# A helical minibinder for a CBS domain-containing protein

A phenylalanine near the target's C-terminus is the only aromatic residue in the binding site. It sits on a mostly helical surface among leucines and methionines, with lysines and glutamates nearby. The target is a CBS domain-containing protein, and the design was a 73-residue minibinder.

Target sequence: MKVKEIMKQPFVTEKDLSLQEVAKIMSTKDIGSLIFTKNDEIKGIVTDSDLIKHFGSKAKMSQIMAKNVITIAPDENLDGALKLMKKKEIKRLPIIQDGKLVGIITMTDIMANAEELEEDFLLDN

Starting binder sequence: SRQERLREEIEELQKEFNEAIKESLNEEVFLERVDVFERYAKILKKDEWSEEDLEEAEEIAEEYKDLIARARQ

Folding the sequences together gives this model.
């Protein structure tokens, strides 16, 4: 099964929001990350863990966001996405096609499709 | 044969694991499954399993039982 078959719509902003504003968006939309973009290109990501680390900070998201964002292509298999999440110790992967952000996949999404991983593991090993 | 019995046993354990993990959403146990299945995939690709492969498959079956129990906690 390919990542593109189960990926979700990413949540983005082009505005350099305060961490309080980011937290409100995450709560309102029930999401664990917010992606900073410019001209449809990913520039960084802020996660709920980042908000906890910087609790009480008056910084803007651009000052604390991860700028070396680990991503995956939409044609990758689910087991490849899971292995990358394990190796990099991350729970989410933005999906990039031709330099554009086209989706996001989480470990929870992969777990919901756990039975599809057996074929992927055989193909990749 | 011993190989066929172990293959069938592990297949049933994999089904049971998949059901348990979908209910629990235990990320730690789900990630541990990756390592266990990679070891099994190397054996599963062989037409005939050596004695060492059979012993490894038995160990893998026990590890799946542990993963299932922990996923259900």
């Amino acid at each position: 099964m390919k990542v593109k078959e189960i990926m979700k719509q990413p949540f983005v902003t082009e505005k350099d929001l305060s961490l309080q504003e980011v937290a409100k968006i995450m709560s309102t939309k029930d999401i664990g990350s917010l992606i900073f973009t410019k001209n449809d290109e990913i520039k960084g990501i802020v996660t709920d863990s980042d908000l906890i680390k910087h609790f009480g900070s008056k910084a803007k998201m651009s000052q604390i966001m991860a700028k070396n964002v680990i991503t995956i292509a939409p044609d990758e298999n689910l087991d490849g996405a899971l292995k990358l999440m394990k190796k990099k110790e991350i729970k989410r992967l933005p999906i990039i096609q031709d330099g554009k952000l086209v989706g996001i996949i989480t470990m929870t999404d992969i777990m919901a499709n756990a039975e599809e991983l057996e074929e992927d593991f055989l193909l990749d090993n | 044969s011993r190989q066929e019995r172990l293959r069938e046993e592990i297949e049933e354990l994999q089904k049971e694991f998949n059901e348990a993990i979908k209910e629990s959403l235990n990320e730690e146990v789900f990630l541990e499954r990756v390592d266990v299945f990679e070891r099994y995939a190397k054996i599963l690709k062989k037409d005939e399993w050596s004695e060492e492969d059979l012993e490894e498959a038995e160990e893998i079956a026990e590890e799946y039982k542990d993963l299932i129990a922990r996923a259900r906690q």

All structures and outcomes here were computed, and remain unverified by measurement.

At the start, the binder's first helix lay against the target between Met111 and Glu118. Its second helix ran from the target's Lys91 and Met107, past Leu82 and Phe121, to the terminal Asn125. Every mutation was made in the binder, and each step was compared with the best design so far, called the reference.

## Step 1: Arg33Val

With Arg33Val in place, the binder appeared to roughly match the reference in predicted binding. Arg33, on the second helix, had formed a salt bridge with the target's Glu118, whereas valine made no lasting contact. The bridge therefore seemed to contribute little, as often happens when charges can be satisfied by water instead. The reference stayed unchanged.

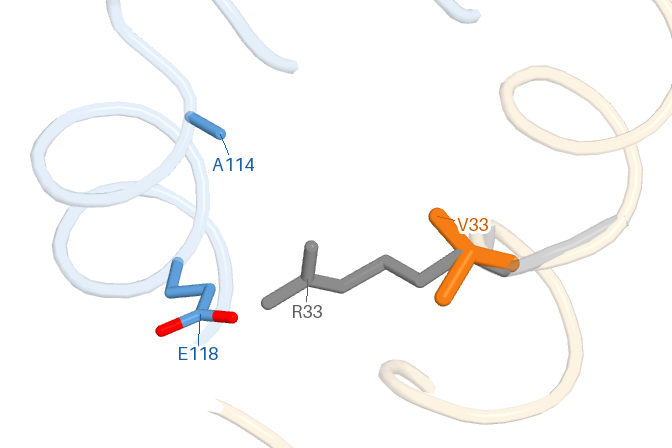
Arg33Val beside the target's Ala114 and Glu118, with the old side chain in gray, the new one in orange and target residues in blue. Throughout, dashed lines are the polar contacts of just the one model drawn; the text goes by what most predictions agree on, which may be fewer bonds.

## Step 2: Phe37Thr

Relative to the reference, Phe37Thr was predicted to strongly favor complex formation. The phenylalanine, one turn further along, had rested against the target's Glu118, Phe121 and Leu122. Threonine touched only Phe121, while the binder's Lys45 gained contact with Leu122. The large ring may have crowded the target's last helix, so that a smaller residue allowed a better fit. This design became the reference.

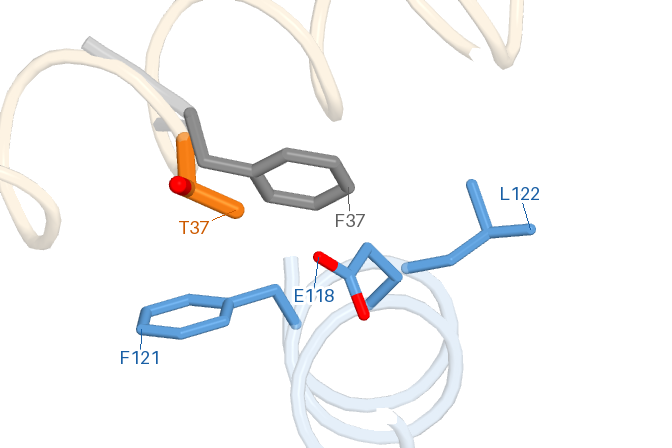
Phe37Thr with the target's Glu118, Phe121 and Leu122.

## Step 3: Leu31Phe

The modelled interface after Leu31Phe was less stable. Leu31, early in the second helix, had nestled against the target's Leu82, Lys86 and Met107. Phenylalanine kept these neighbors and also reached Met85. The added contact brought no benefit, perhaps because a rigid, flat ring suited the space less well than leucine did. The mutation was dropped.

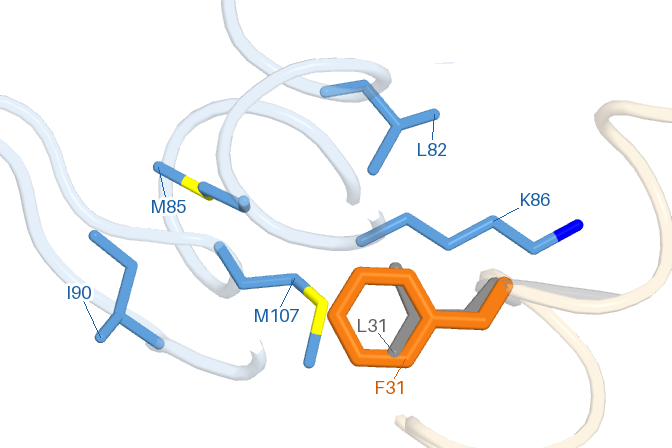
Leu31Phe among the target's Leu82, Met85, Lys86, Ile90 and Met107.

## Step 4: Val34Ile/Asp47Glu

As a result of Val34Ile/Asp47Glu, predicted affinity rose. Val34, midway along the second helix, had touched the target's Leu82 and Phe121. Isoleucine, one carbon larger, also reached Lys83 and Lys86, although the binder's Asp35 lost its salt bridge to Lys86. Loop position 47 made no persistent contact with either side chain. Fuller packing at 34 was the likelier explanation, but the mutations were not tested apart. Both entered the reference.

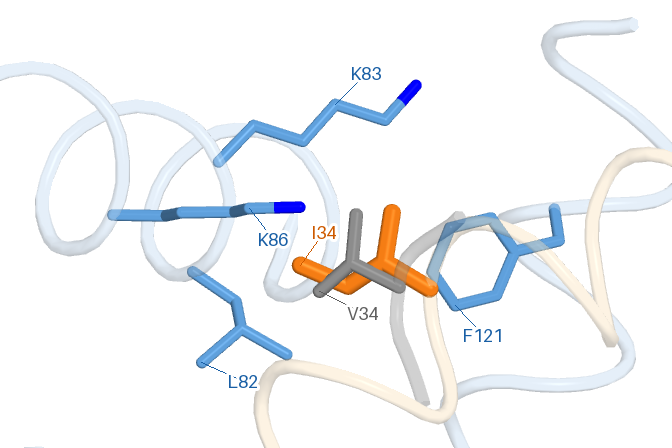
Val34Ile with the target's Leu82, Lys83, Lys86 and Phe121.

## Step 5: Phe30Glu

Evaluating Phe30Glu gave a prediction of much poorer binding. Phe30 had occupied a hydrophobic patch formed by the target's Leu82, Met107, Ile110, Met111, Ala114 and Leu117. Glutamate retained only Leu82 and Met111, and further along the helix the binder's Lys45 lost its hold on Leu122. New contacts from the binder's Lys22 and Glu27 did not compensate. Placing a charge on this nonpolar surface was probably costly, and Phe30 stayed.

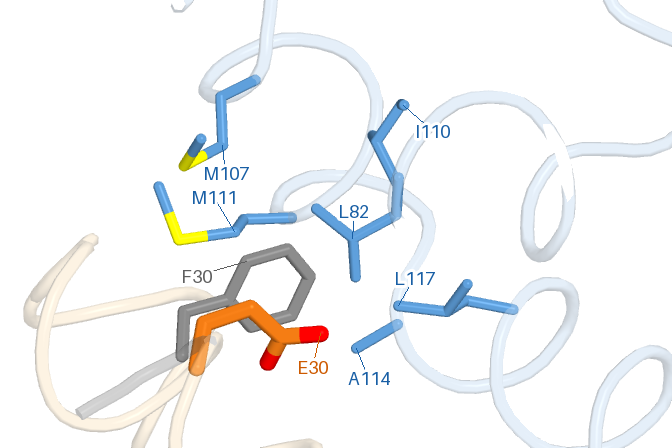
Phe30Glu against the target's Leu82, Met107, Ile110, Met111, Ala114 and Leu117.

## Step 6: Gln14Lys/Ile34Tyr

With Gln14Lys/Ile34Tyr in place, the binder was predicted to fall far short of the reference. On the first helix, Gln14 had leaned on the target's Glu118, which lysine only grazed. Tyr34 gained a hydrogen bond to the target's Asp79 but gave up Phe121. The binder's Asn18 and Arg33 also lost their polar links to Glu118, and Phe30 lost Ala114. The bulky tyrosine may have shifted the binder, though either mutation could have been responsible. Neither was kept.

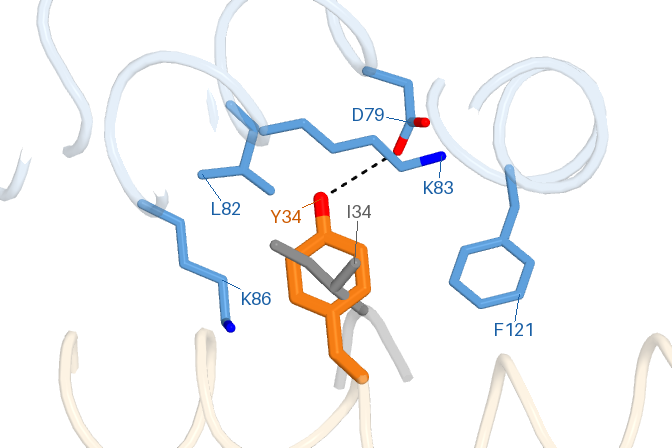
Ile34Tyr with the target's Asp79, Leu82, Lys83, Lys86 and Phe121.

## Step 7: Glu38Lys

Relative to the reference, Glu38Lys seemed to strongly disfavor complex formation in the model. Glu38, on the second helix, had formed a salt bridge with the target's Lys83 and lain against Phe121 and Asn125. The variant could not be placed reliably on the target, so its contacts were unknown. Reversing the charge plausibly turned attraction to Lys83 into repulsion. Glu38 was retained.

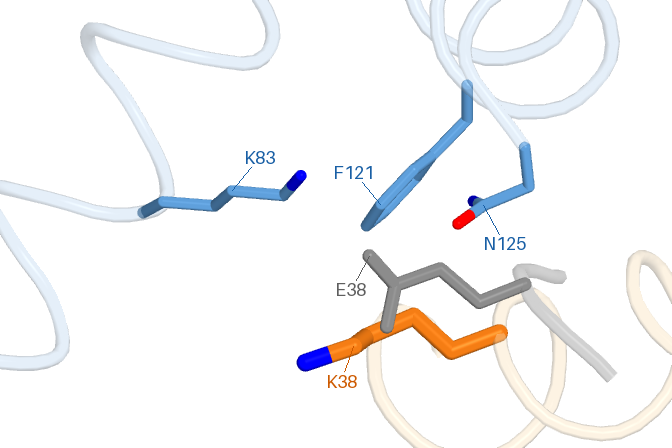
Glu38Lys near the target's Lys83, Phe121 and Asn125.

## Step 8: Leu31Phe

The modelled interface after Leu31Phe, now made in the reference carrying Ile34 and Glu47, was again less stable. The ring once more added the target's Met85 to leucine's contacts, and the binder's Glu27 picked up Met111. The same result in both backgrounds strengthened the inference that the ring fitted poorly here. Leucine stayed.

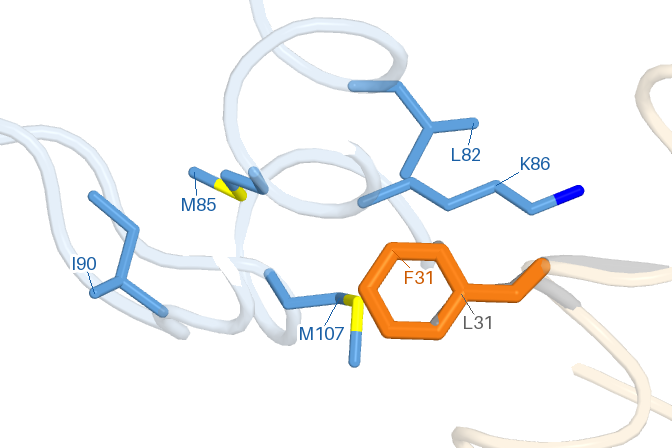
Leu31Phe with the target's Leu82, Met85, Lys86, Ile90 and Met107.

## Step 9: Arg33Gln

As a result of Arg33Gln, computed affinity increased. The salt bridge to the target's Glu118 disappeared, and glutamine only brushed Leu82, Leu117 and Phe121. The binder's Glu27 gained Met111, while Phe30 lost Ala114. These small shifts did not clearly explain the gain. A neutral polar side chain may have suited the edge of the hydrophobic patch, although valine's tie in an earlier background showed that removing the charge was not always enough. Gln33 joined the reference.

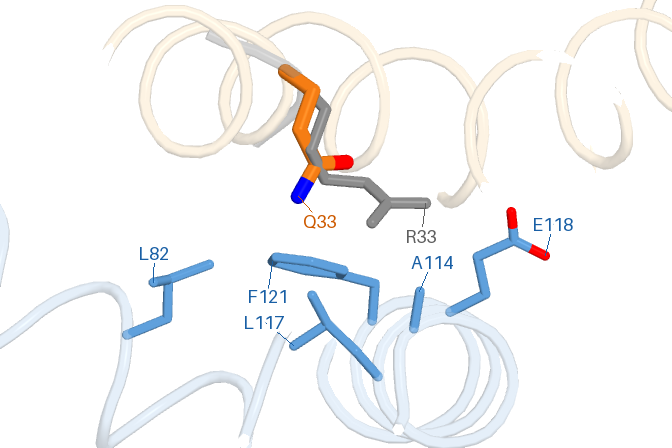
Arg33Gln with the target's Leu82, Ala114, Leu117, Glu118 and Phe121.

## Step 10: Leu31Trp

Leu31Trp was predicted to give much weaker binding. Where leucine had fitted against the target's Leu82, Lys86 and Met107, tryptophan yielded no dependable bound structure. Together with phenylalanine's milder setback, this pointed to limited room, with the larger ring costing more. The reference was unchanged.

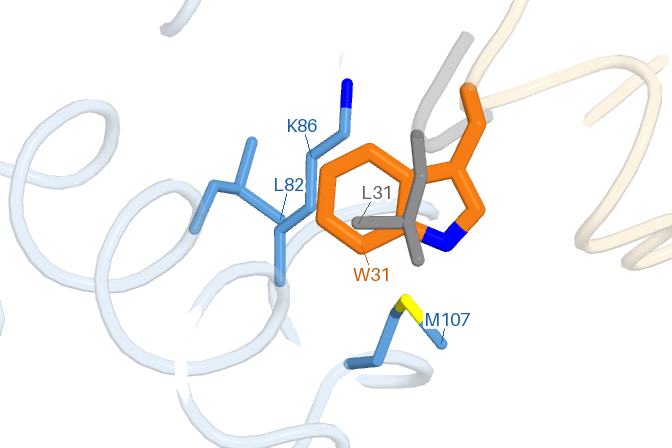
Leu31Trp near the target's Leu82, Lys86 and Met107.

## Step 11: Lys45Glu

With Lys45Glu in place, the binder appeared to trail the reference badly in predicted binding. Lys45, at the end of the second helix, had packed against the target's Leu122 and Asn125 and hydrogen-bonded to the backbone of both. Glutamate kept only a contact with Asn125, and the binder's Glu27, Ile34 and Glu38 also lost contacts. Lysine can donate hydrogen bonds to the carbonyl oxygens exposed at a helix end, whereas glutamate cannot and was probably repelled by this acidic tail. Lys45 remained.

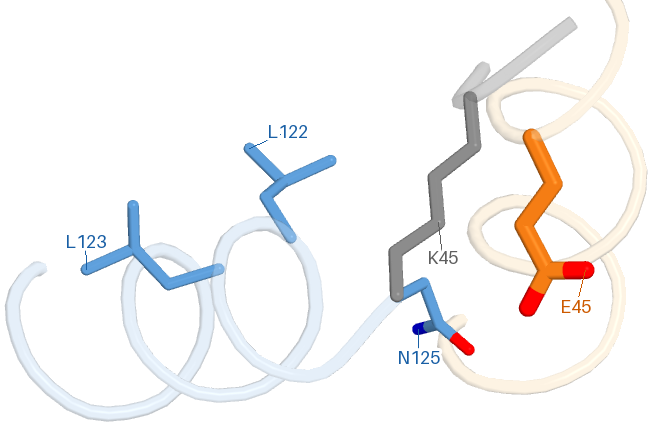
Lys45Glu beside the target's Leu122, Leu123 and Asn125.

## Step 12: Phe30Met/Thr37Ile

Relative to the reference, Phe30Met/Thr37Ile was predicted to sharply disfavor complex formation. Phe30 had covered the patch around the target's Met107 and Ile110, and Thr37 had touched Phe121, but the variant's placement was too uncertain to assign contacts. Flexible methionine may have filled the patch less well, or isoleucine may have restored crowding at 37. The pair could not distinguish these explanations and was discarded.

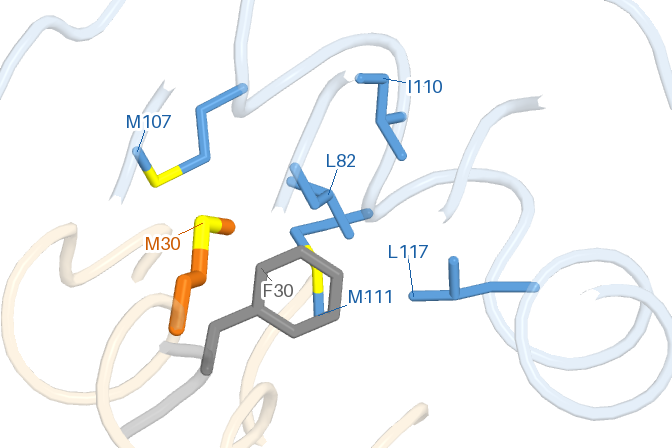
Phe30Met with the target's Leu82, Met107, Ile110, Met111 and Leu117.

## Step 13: Glu38Ile/Lys45Ser

The modelled interface after Glu38Ile/Lys45Ser was far less stable, and no trustworthy binding arrangement emerged. Isoleucine could not replace Glu38's salt bridge to the target's Lys83, and serine was probably too short to reach the backbone of Leu122 and Asn125. Both ideas agreed with the earlier single mutations, but each one's share was unknown. Neither change was carried forward.

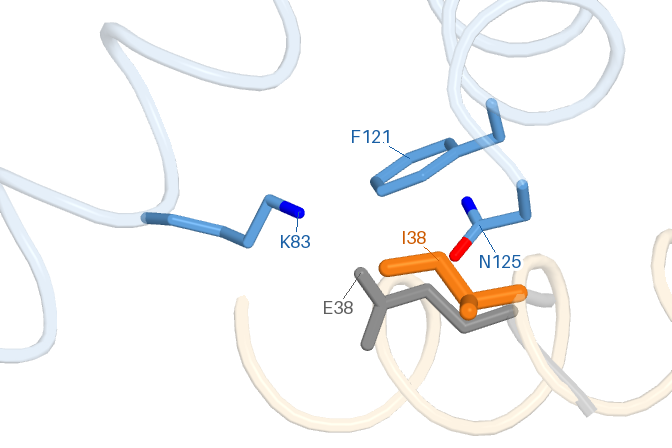
Glu38Ile near the target's Lys83, Phe121 and Asn125, with the variant overlaid on the earlier design's pose.

## Step 14: Leu25Met/Leu31Val

As a result of Leu25Met/Leu31Val, expected affinity dropped steeply. In the loop between the binder's helices, Met25 kept leucine's contact with the target's Met111 and added Thr108. Val31 still touched Lys86 and Met107 but no longer reached Leu82, and the binder's Glu38 lost Asn125. Valine may have left a gap where the aromatic residues had been too bulky, though Met25 could also have contributed. Both leucines stayed.

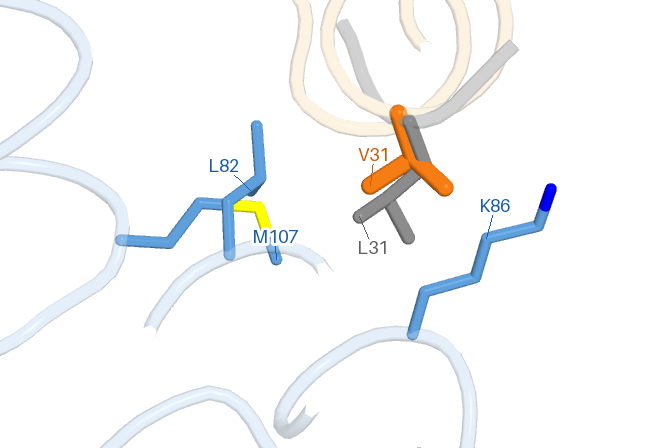
Leu31Val with the target's Leu82, Lys86 and Met107.

## Step 15: Ala41Leu

Evaluating Ala41Leu suggested far poorer predicted binding. Ala41, on the second helix between Thr37 and Lys45, had sat against the target's Leu122. With leucine there, the model found no convincing complex. The helices probably approached too closely at this point to admit a larger side chain, even a hydrophobic one. Alanine was kept.

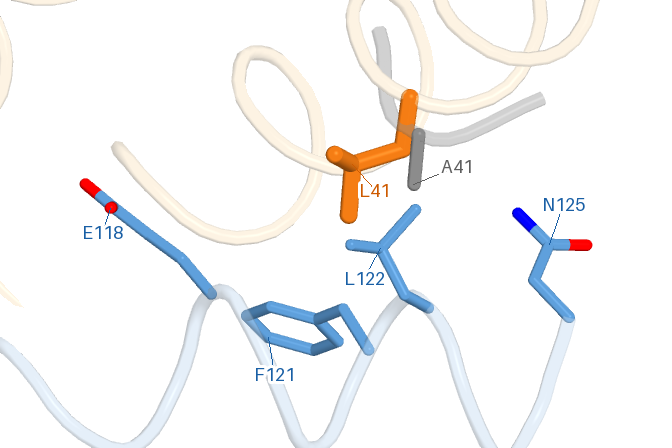
Ala41Leu near the target's Glu118, Phe121, Leu122 and Asn125.

## Step 16: Glu27Asp/Lys45His

With Glu27Asp/Lys45His in place, the binder was predicted to perform far below the reference, and its position on the target was uncertain. Glu27, at the start of the second helix, had bridged to the target's Lys91 and touched Met107 and Met111. Aspartate keeps the charge with less reach, while histidine is shorter than lysine and mostly neutral. Contacts at either end of the helix may thus have weakened, but neither mutation was isolated. The reference stood.

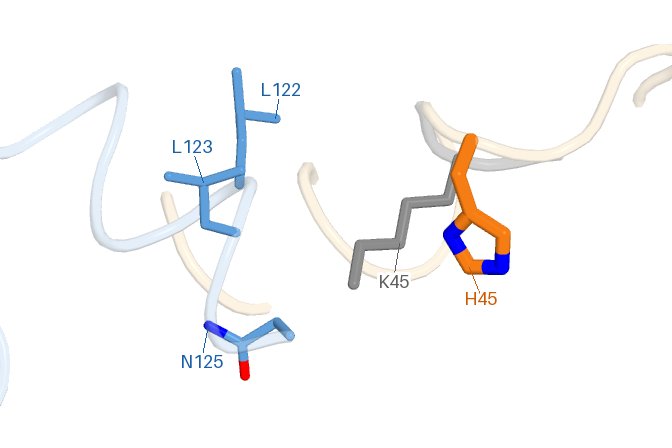
Lys45His beside the target's Leu122, Leu123 and Asn125, with the variant overlaid on the earlier design's pose.

## The final design

The best design was the one reached in step 9, carrying Arg33Gln/Val34Ile/Phe37Thr/Asp47Glu. It was predicted to bind far better than the starting design, and its interface was modelled with confidence.

Final binder sequence: SRQERLREEIEELQKEFNEAIKESLNEEVFLEQIDVTERYAKILKKEEWSEEDLEEAEEIAEEYKDLIARARQ

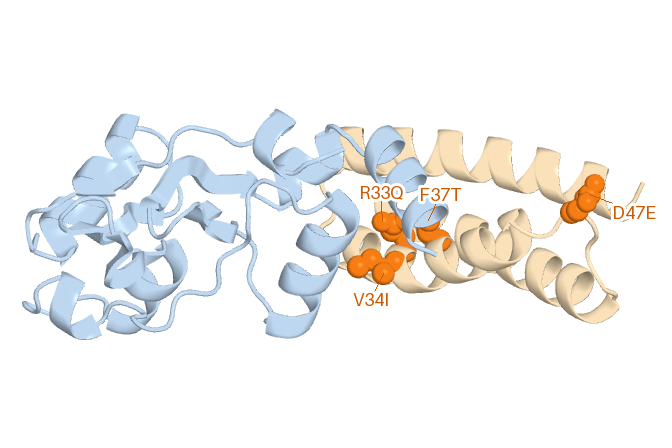
The whole final complex, with the target in pale blue, the binder in pale orange and side chains that differ from the start as orange spheres.

## What this target wants from a binder

The predictions favor a helix with a closely fitted hydrophobic middle. On the binder, that means phenylalanine at 30 over the patch formed by the target's Leu82, Met107, Ile110, Met111 and Leu117, leucine at 31, and probably isoleucine at 34 between Leu82 and Phe121. Facing the target's Phe121 and Leu122, they favor small side chains, threonine at 37 and alanine at 41. At 33, neutral glutamine is preferred to arginine despite the lost salt bridge.

Around this core, they favor glutamate at 38 for the target's Lys83 and lysine at 45 for its C-terminal backbone. Glu27 paired with the target's Lys91, and the binder's Ile21 and Leu25 covered Met111, but their individual contributions were not tested.

The predictions argue against a negative charge at 30, aromatic rings at 31 or 37, extra bulk at 41, and charge reversal at 38 or 45. On this surface, they reward side chains of the appropriate size and charge more than those that simply touch more of the target.